# Designing a nanobody against a Clostridium perfringens PemK/MazF toxin

The target was a type II toxin-antitoxin system PemK/MazF family toxin from Clostridium perfringens.

Target sequence: MARKIDTRFKRGDVLLIDLGQEVKGSEQKGKRPCVVISNNRGNGFSPVLTVLSITSQQKAAIPTHVEIEKSLENGLTYDKSLVLAEQVRTISKERVIRKFGTLSEDDMQKVDKAIMKSLFN

Starting nanobody (VHH), numbered sequentially along the chain: QVQLVESGGGLVQAGGTLKLSCAASGSTSSIQFMAWYRQAPGKQRELVASISSGGYTLYADSVKGRFTISKDNAENTLYLRMNSLKPEDTAVYYCKAFLFAGPVLDSYWGQGTQVTVSS

Computed backbone of the complex, before any changes:
């Protein structure tokens, strides 16, 4: 019995994800936009995705925060949003509500740079 | 779990070229970033080059223009092509892979391969 490769999700996809969890204190819950950072081999075979949270709120200008502008391709609605490269999450594909779009190659390079700077230097 | 095995090290004259390989096996679909590090005798291990799953690369200043990191996702193999080698490049070279396992970043090291550059 051959398993099919799941082609729904690719690195750079912007997804609405239902975090849904109740946590004590001020931690995030509910539905949030996130960008897929897991590689496409894993995205095809794994039941989970690795994602970074996206926010429209102003945050400190630090190297792990990546500003992106809305576009027709990425589907974000606010003029400017932040990808929070320090807020890595692994989520079940079952938590994905819908796809907004996909970040440009240029924006994904900025995201990769932010993650790599925190990991390597 | 990921296992990393480096190869391609050896003795080479200054100005020469080597290509290092790092074969990854195990749960390789979870790997997000890979890197080459090196450690010369008496020195701390230092980053040489890194690559993301999307192909973005970073290089240490000391190797820019001379070294090229690349990977073959189908073969799960990381490469380092080293041109214009100098005696200062003499070190044990290590492969490292980074994975997200839930909220935690895991990493794995290879055993290392010796590169010796003679004058």

All structures and outcomes here were computed, and no affinity was measured.

## 1. S29G/S50G

The first design placed glycines at binder positions 29 in CDR1 and 50 in CDR2. Neither serine had assignable contacts, because the starting nanobody could not be placed reliably on the target.

The predicted call on S29G/S50G was better, and it became the parent, the design on which further substitutions were made. G29 had no stable contact, while G50 grazed target M116 and F120. Removing the side chain at 50 may have made room for these helix residues, although either glycine could have been responsible.

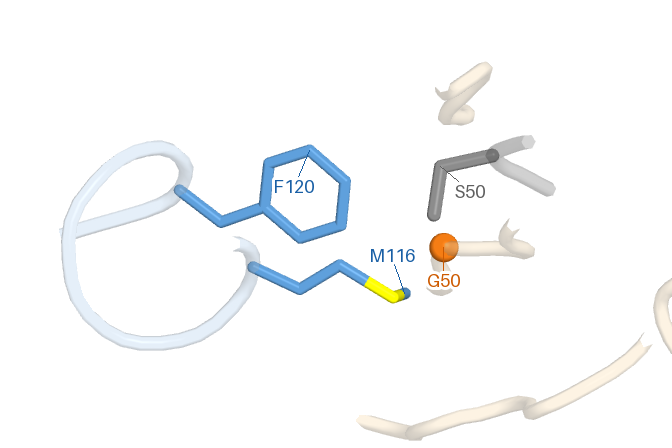
S50G beside target M116 and F120, with the old side chain in gray, the new one in orange and target residues in blue. Dashes in these pictures mark polar contacts in a single prediction; only those that persist from model to model count as bonds in the text.

## 2. F33L/G102S

Binder F33 in CDR1 lay against target D112, I115, M116, L119 and F120. G102 in CDR3 brushed target S46, V48 and T50.

Introducing F33L/G102S decreased the predicted affinity, and the parent was kept. L33 reached only L119 and F120. New backbone hydrogen bonds, from binder S102 to target T90 and from binder Q32 to target N39, apparently did not compensate. Leucine probably covered this largely hydrophobic helix face less well than the aromatic ring.

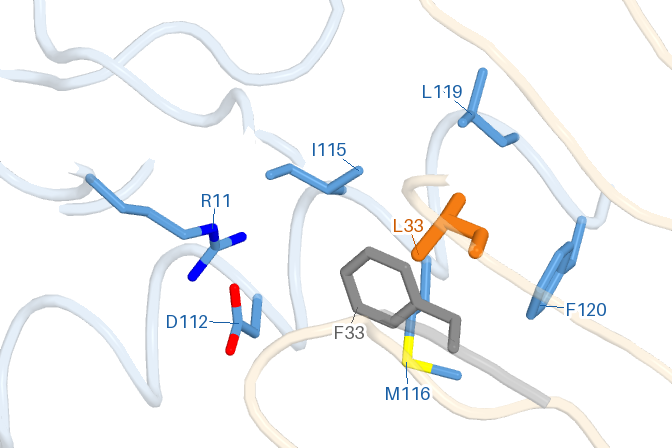
F33L with target D112, I115, M116, L119 and F120.

## 3. S53P/F98W

Binder S53 in CDR2 had no lasting contact, and F98 in CDR3 rested on target L119 and F120.

In the model, S53P/F98W appeared to enhance binding, and both substitutions were carried forward. P53 met target R11, W98 kept the phenylalanine's partners, and binder Q32 hydrogen-bonded to the backbone of target I37. Proline may have stiffened CDR2, and tryptophan offered a broader nonpolar surface, but their contributions were not separated.

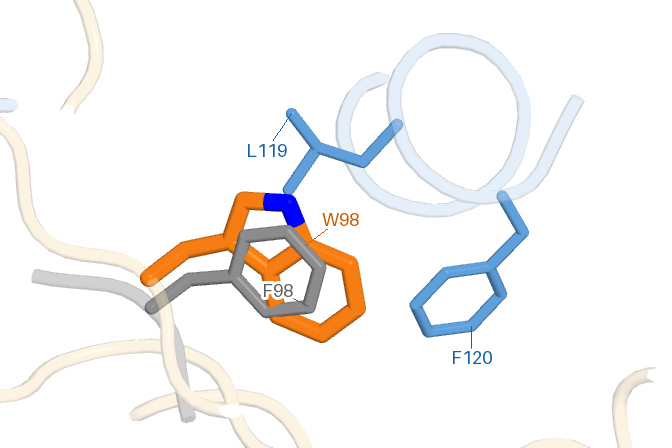
F98W beside target L119 and F120.

## 4. Q32L/F100N

Binder Q32 in CDR1 touched target N39, besides bonding to the I37 backbone. F100 in CDR3 contacted target I37, T50, V88 and I115.

With Q32L/F100N, the binder likely ranked above the parent in predicted binding, and replaced it. L32 settled against target S38 and N39. N100 touched S38 and hydrogen-bonded to the backbone and side chain of N39, which also gained a bond from the backbone of binder G29. A small amide plausibly suited this polar loop well enough to offset the lost aromatic contacts.

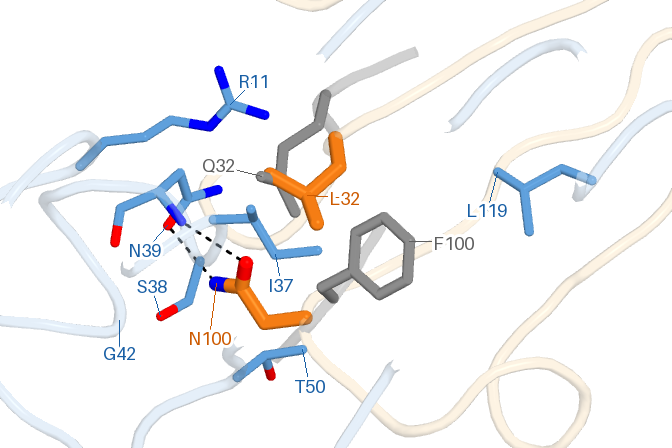
Q32L/F100N with target I37, S38, N39 and T50.

## 5. G50Y/N100K

Binder G50 sat at the edge of target M116 and F120, while N100 hydrogen-bonded to target N39.

The predicted call on G50Y/N100K was far worse, and it was discarded. No reliable binding arrangement emerged, so new contacts could not be read. Tyrosine may have crowded the helix, and lysine could not reproduce an amide's paired donor and acceptor.

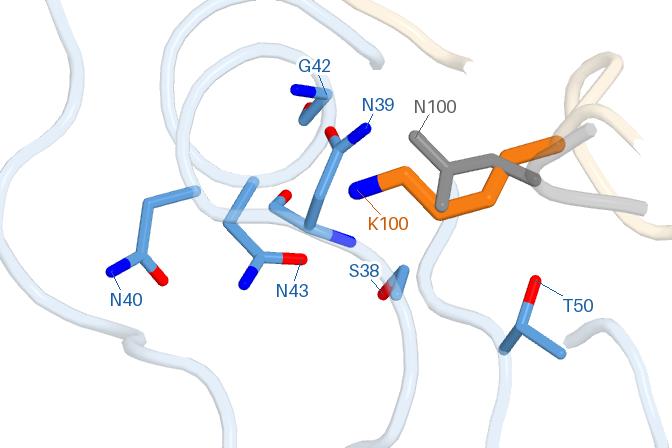
N100K overlaid on the parent's pose, near target S38, N39 and T50.

## 6. S30N/G54D/Y56L/S107F

The backbone of binder S30 in CDR1 bonded to target N39. In CDR2, G54 grazed target D112, and Y56 lay on Q109 and K113. Binder S107 in CDR3 had no persistent contact.

Introducing S30N/G54D/Y56L/S107F increased the predicted affinity, making this the new parent. D54 formed a salt bridge with target R11, despite sitting near the like charge of D112. L56 contacted target Q109, D112, K113 and M116. N30 only brushed N39, and F107 stayed off the target. The charge pairing and leucine's fit along the helix were the likeliest reasons, though neither was tested alone.

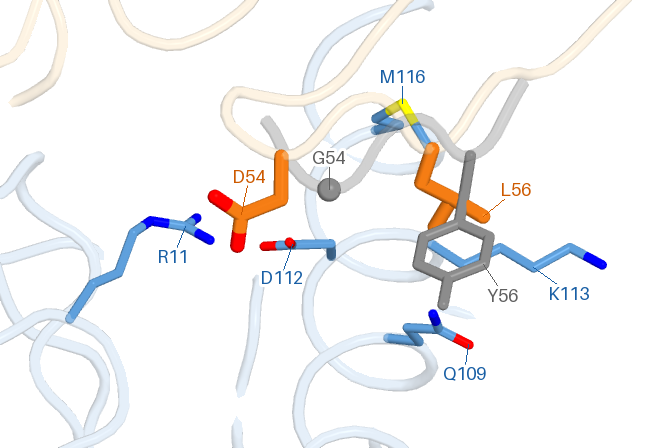
G54D/Y56L with target R11, Q109, D112, K113 and M116.

## 7. P53S/N100F

This design restored two starting residues. Binder P53 had rested on target R11, and N100 had touched target S38 and bonded to the N39 backbone.

As modeled, P53S/N100F appeared to impair binding severely, so the parent stayed. F100 returned to target I37, T50 and V88 without the hydrogen bond. S53 scarcely reached R11, and binder S52 lost target D112 and M116. Regained hydrophobic contact seemingly could not make up for a loosened CDR2 and the missing polar link.

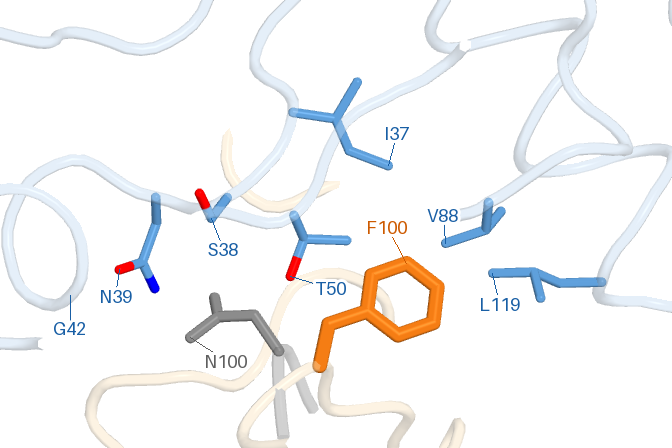
N100F among target I37, S38, N39, T50 and V88.

## 8. A35G/P103R

Binder A35 in CDR1 touched target F120. P103 in CDR3 shared a backbone-to-backbone hydrogen bond with T90, on a target strand.

With A35G/P103R, the binder likely ranked below the parent in predicted binding, and was set aside. G35 lost F120, while R103 merely skimmed target V88 and R89. Alanine's methyl group may have filled a small gap, and proline may have held the loop in shape for pairing with the strand.

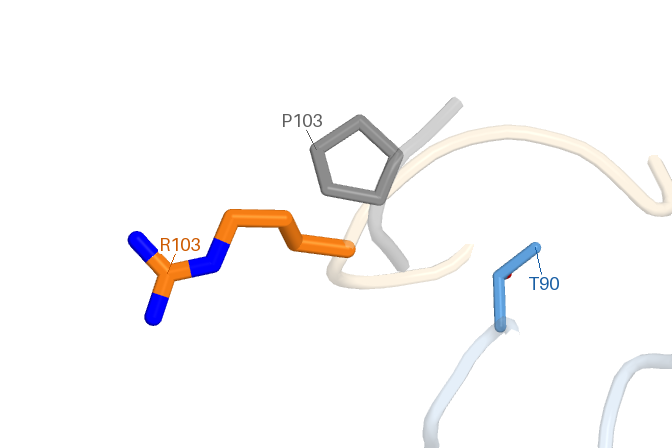
P103R beside target T90.

## 9. G50R/L105F

Binder G50 lay just within reach of target M116 and F120. L105 in CDR3 contacted target V88 and L119, bridging strand and helix.

The predicted call on G50R/L105F was far worse, and neither substitution was kept. The model found no dependable placement. Arginine, like tyrosine earlier, may have been too large at 50, and phenylalanine may have fitted the leucine's space poorly.

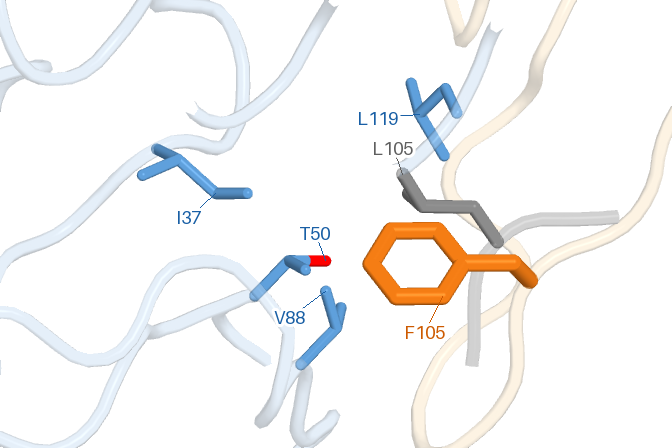
L105F overlaid on the parent's pose, with target I37, T50, V88 and L119.

## 10. L32R/P53K

Binder L32 lay along target I37, S38 and N39, and P53 leaned on target R11.

Introducing L32R/P53K sharply decreased the predicted affinity, leaving the parent in place. R32 came up against the like charge of R11, and K53 had no stable partner. Binder G29 and I31 lost their backbone bonds to target N39, and S52 lost target D112. New contacts from binder T57, L58 and G102 to target K113, K117 and T50, respectively, suggested a shifted interface. Repulsion from R11 was a plausible cause.

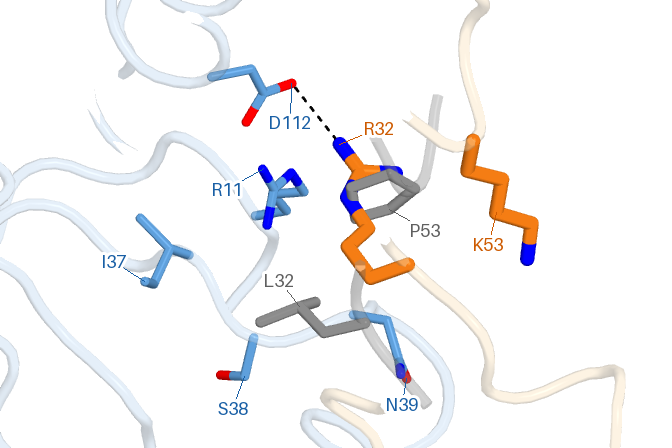
L32R/P53K with target R11, I37, S38, N39 and D112.

## 11. S52T/L105G

Binder S52 in CDR2 contacted target D112 and M116, while L105 spanned target V88 and L119.

In the model, S52T/L105G appeared to weaken binding greatly, and it was dropped. T52 kept the serine's partners, but G105 touched nothing consistently. Binder L32 moved onto target R11 as P53 left it, and G29 and I31 lost their bonds to target N39. Removing leucine's hydrophobic anchor may have unseated the binder, though threonine's added methyl could also have contributed.

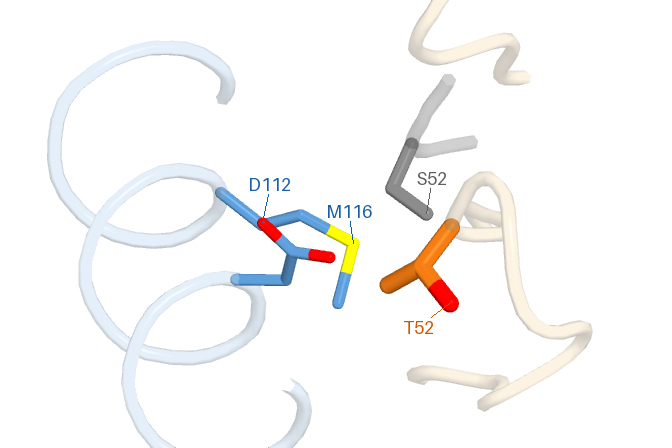
S52T beside target D112 and M116.

## 12. F33R/L56Q/W98V/P103T

On the target helix, binder F33 covered I115, M116 and L119, L56 met Q109, D112, K113 and M116, and W98 covered L119 and F120. Binder P103 paired with the backbone of target T90.

With F33R/L56Q/W98V/P103T, the binder likely ranked far below the parent in predicted binding, and was not retained. Its position on the target became uncertain. Replacing nonpolar helix contacts with charged, polar or smaller side chains was probably costly, but no single substitution could be blamed.

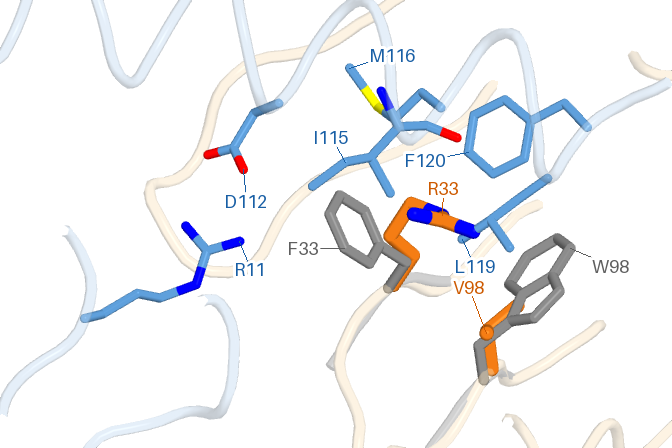
F33R/W98V overlaid on the parent's pose, with target I115, M116, L119 and F120.

## 13. L58F/P103S

Binder L58 in CDR2 rested on target M116, and P103 made its backbone bond with target T90.

The predicted call on L58F/P103S was worse, so the parent remained. F58 kept M116 and added F120, whereas S103 had only a faint contact with T90. As with arginine at 103, the backbone bond disappeared, supporting the idea that proline organized this loop.

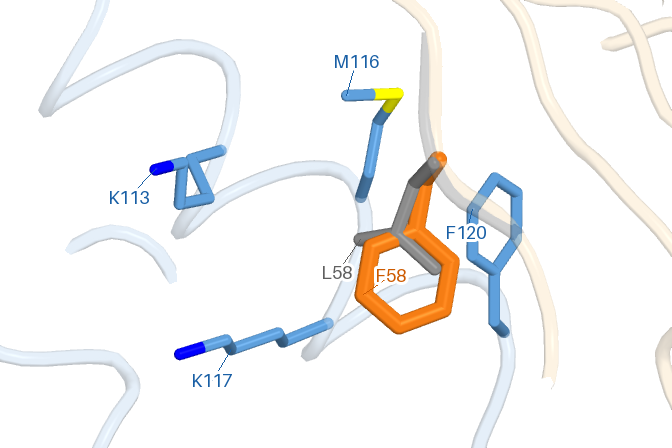
L58F with target K113, M116, K117 and F120.

## 14. G29S/P53S

The backbone of binder G29 bonded to target N39, and P53 sat against target R11.

Introducing G29S/P53S greatly decreased the predicted affinity, and these reversions were rejected. S29 contacted target R41 instead, and S53 grazed R11 and N39. Binder N100 gained a hydrogen bond to target T50, but L32 lost N39, and S52 lost D112 and M116. The same S52 losses had accompanied P53S in design 7, suggesting that proline positioned its neighbor.

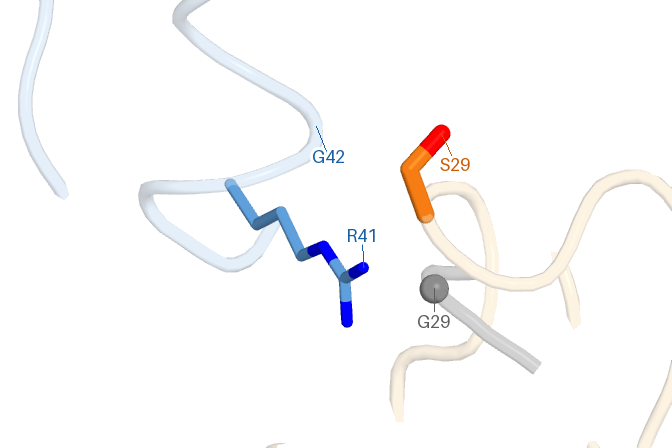
G29S near target R41 and G42.

## 15. A35D/P103V

Binder A35 met the ring of target F120, while P103 bonded to the T90 backbone.

As modeled, A35D/P103V appeared to impair binding severely, and it went no further. No trustworthy complex was obtained. Burying a carboxylate beside F120 would probably be unfavorable, and valine lacked proline's backbone constraint.

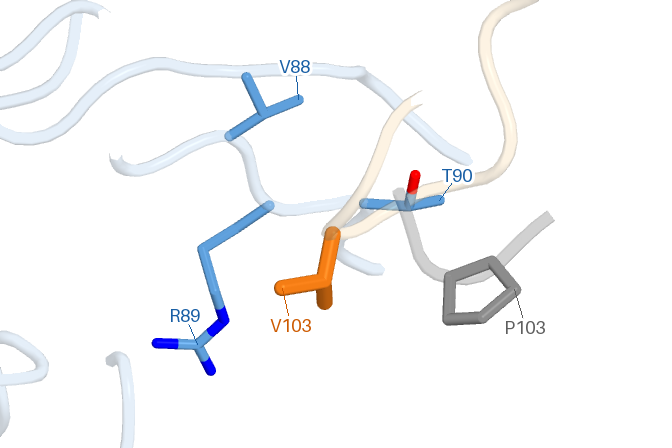
P103V overlaid on the parent's pose, beside target V88, R89 and T90.

## 16. L58F/L105P

Binder L58 touched target M116, and L105 lay against target V88 and L119.

With L58F/L105P, the binder likely ranked far below the parent in predicted binding, and was abandoned. F58 contacted K113 and M116, while P105 kept only L119. Binder S52 lost target M116, and L56 lost D112 and M116. Proline probably could not span strand and helix, and the larger F58 may have displaced its CDR2 neighbors.

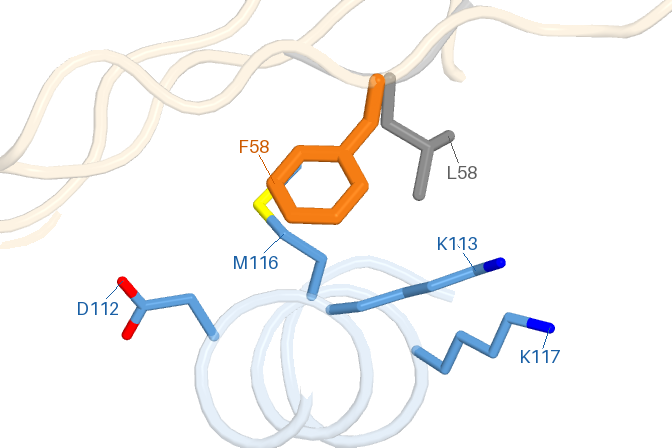
L58F with target D112, K113, M116 and K117.

## 17. F33G/L56Y

Binder F33 covered target I115, M116 and L119. L56 lay farther along the helix, contacting target Q109, D112, K113 and M116.

The predicted call on F33G/L56Y was far worse, and the parent was unchanged. The binder had no well-defined placement. Earlier parents had accommodated Y56, so removal of the F33 ring was the stronger suspect.

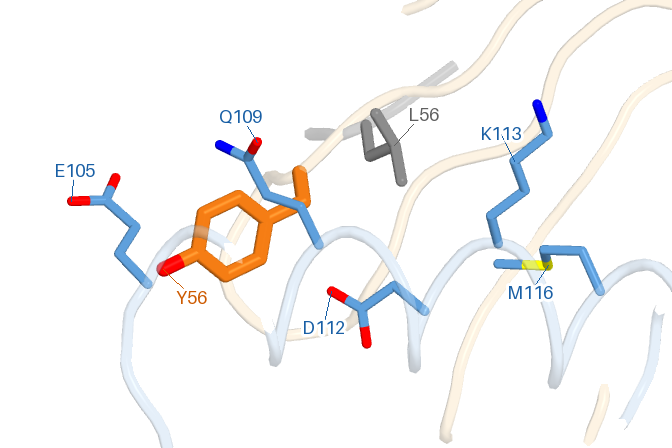
L56Y with target Q109, D112, K113 and M116.

## 18. F33L/I51W

Binder F33 sat on target I115, M116 and L119, while I51 in CDR2 only skirted target M116 and F120.

Introducing F33L/I51W sharply decreased the predicted affinity, and it was not adopted. The modeled arrangement was unreliable. Design 2 had kept a defined interface with L33, so bulky W51 may have added to the damage, perhaps by distorting the base of CDR2.

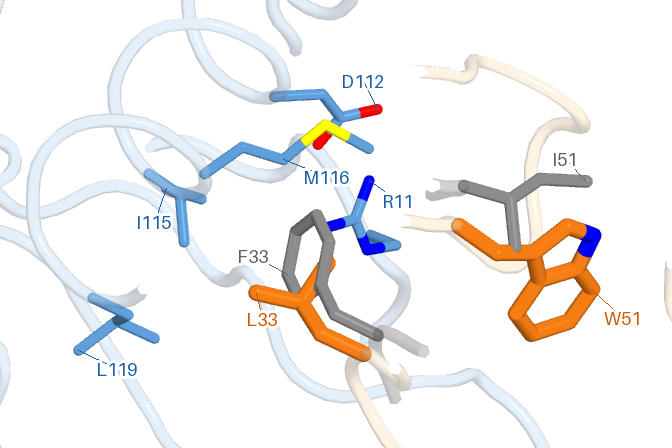
F33L/I51W with target D112, I115, M116 and L119.

## 19. G50L/I51Y/G102R/L105V

Binder G50 and I51 lightly touched target M116 and F120. The G102 backbone bonded to target T90, and L105 contacted target V88 and L119.

In the model, G50L/I51Y/G102R/L105V appeared to weaken binding greatly, and the parent was retained. No convincing docked structure remained to explain the result. Crowding at 50, 51 or 102 and valine's shorter reach were all possible causes.

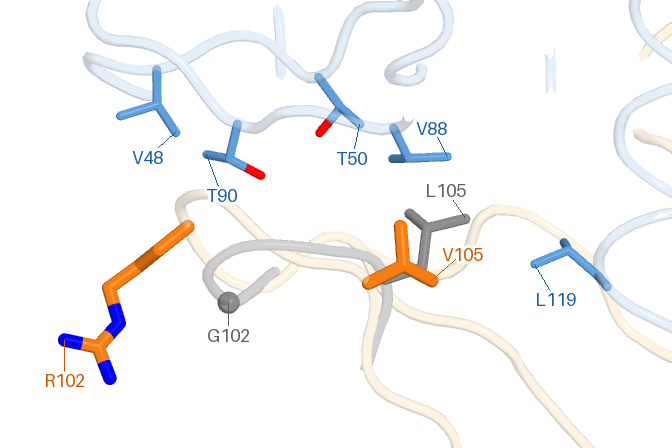
G102R/L105V overlaid on the parent's pose, with target V48, T50, V88, T90 and L119.

## The best design and what the target wants

Design 6 was the best overall, with a confidently modeled interface and far better predicted binding than the start. It carried S29G/S30N/Q32L/S50G/S53P/G54D/Y56L/F98W/F100N/S107F.

Final sequence: QVQLVESGGGLVQAGGTLKLSCAASGSTGNILFMAWYRQAPGKQRELVAGISPDGLTLYADSVKGRFTISKDNAENTLYLRMNSLKPEDTAVYYCKAWLNAGPVLDFYWGQGTQVTVSS

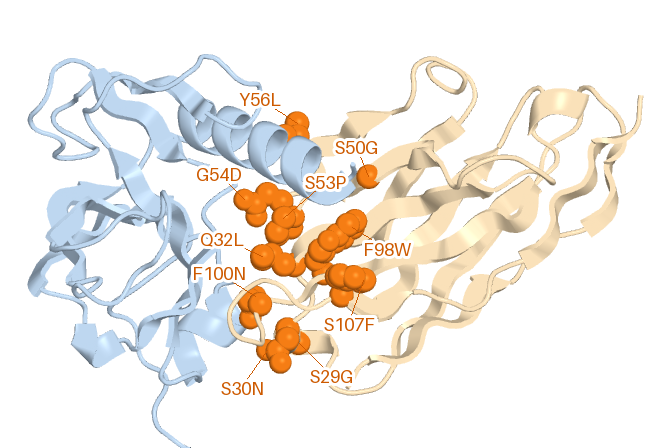
The final complex, with the target in pale blue, the binder in pale orange and side chains that differ from the start as orange spheres.

Because substitutions always came in groups, the preferences at individual positions remained inferences. Above all, the predictions favored nonpolar coverage of target I115, M116, L119 and F120. The binder supplied aromatics at 33 and 98, a small A35, and leucines at 56 and 58, with L105 bridging to target V88. Framework Y37 and L47 also contacted F120, and Y37 hydrogen-bonded to its backbone.

Around that patch, the predictions favored specific polar contacts. Target N39 took hydrogen bonds from the backbones of binder G29 and I31 and from the small amide N100, with L32 alongside. Target T90 bonded to the backbone of binder G102 and P103. Target R11 suited an acidic D54 and the rigid P53, which seemed to hold S52 against the helix.

The predictions disfavored designs with bulk at binder positions 50 and 51, positive charge at 32 and 53 near target R11, or charged residues at 33 and 35 against the hydrophobic helix. They also argued against shrinking F33 or replacing P53, N100, P103 or L105.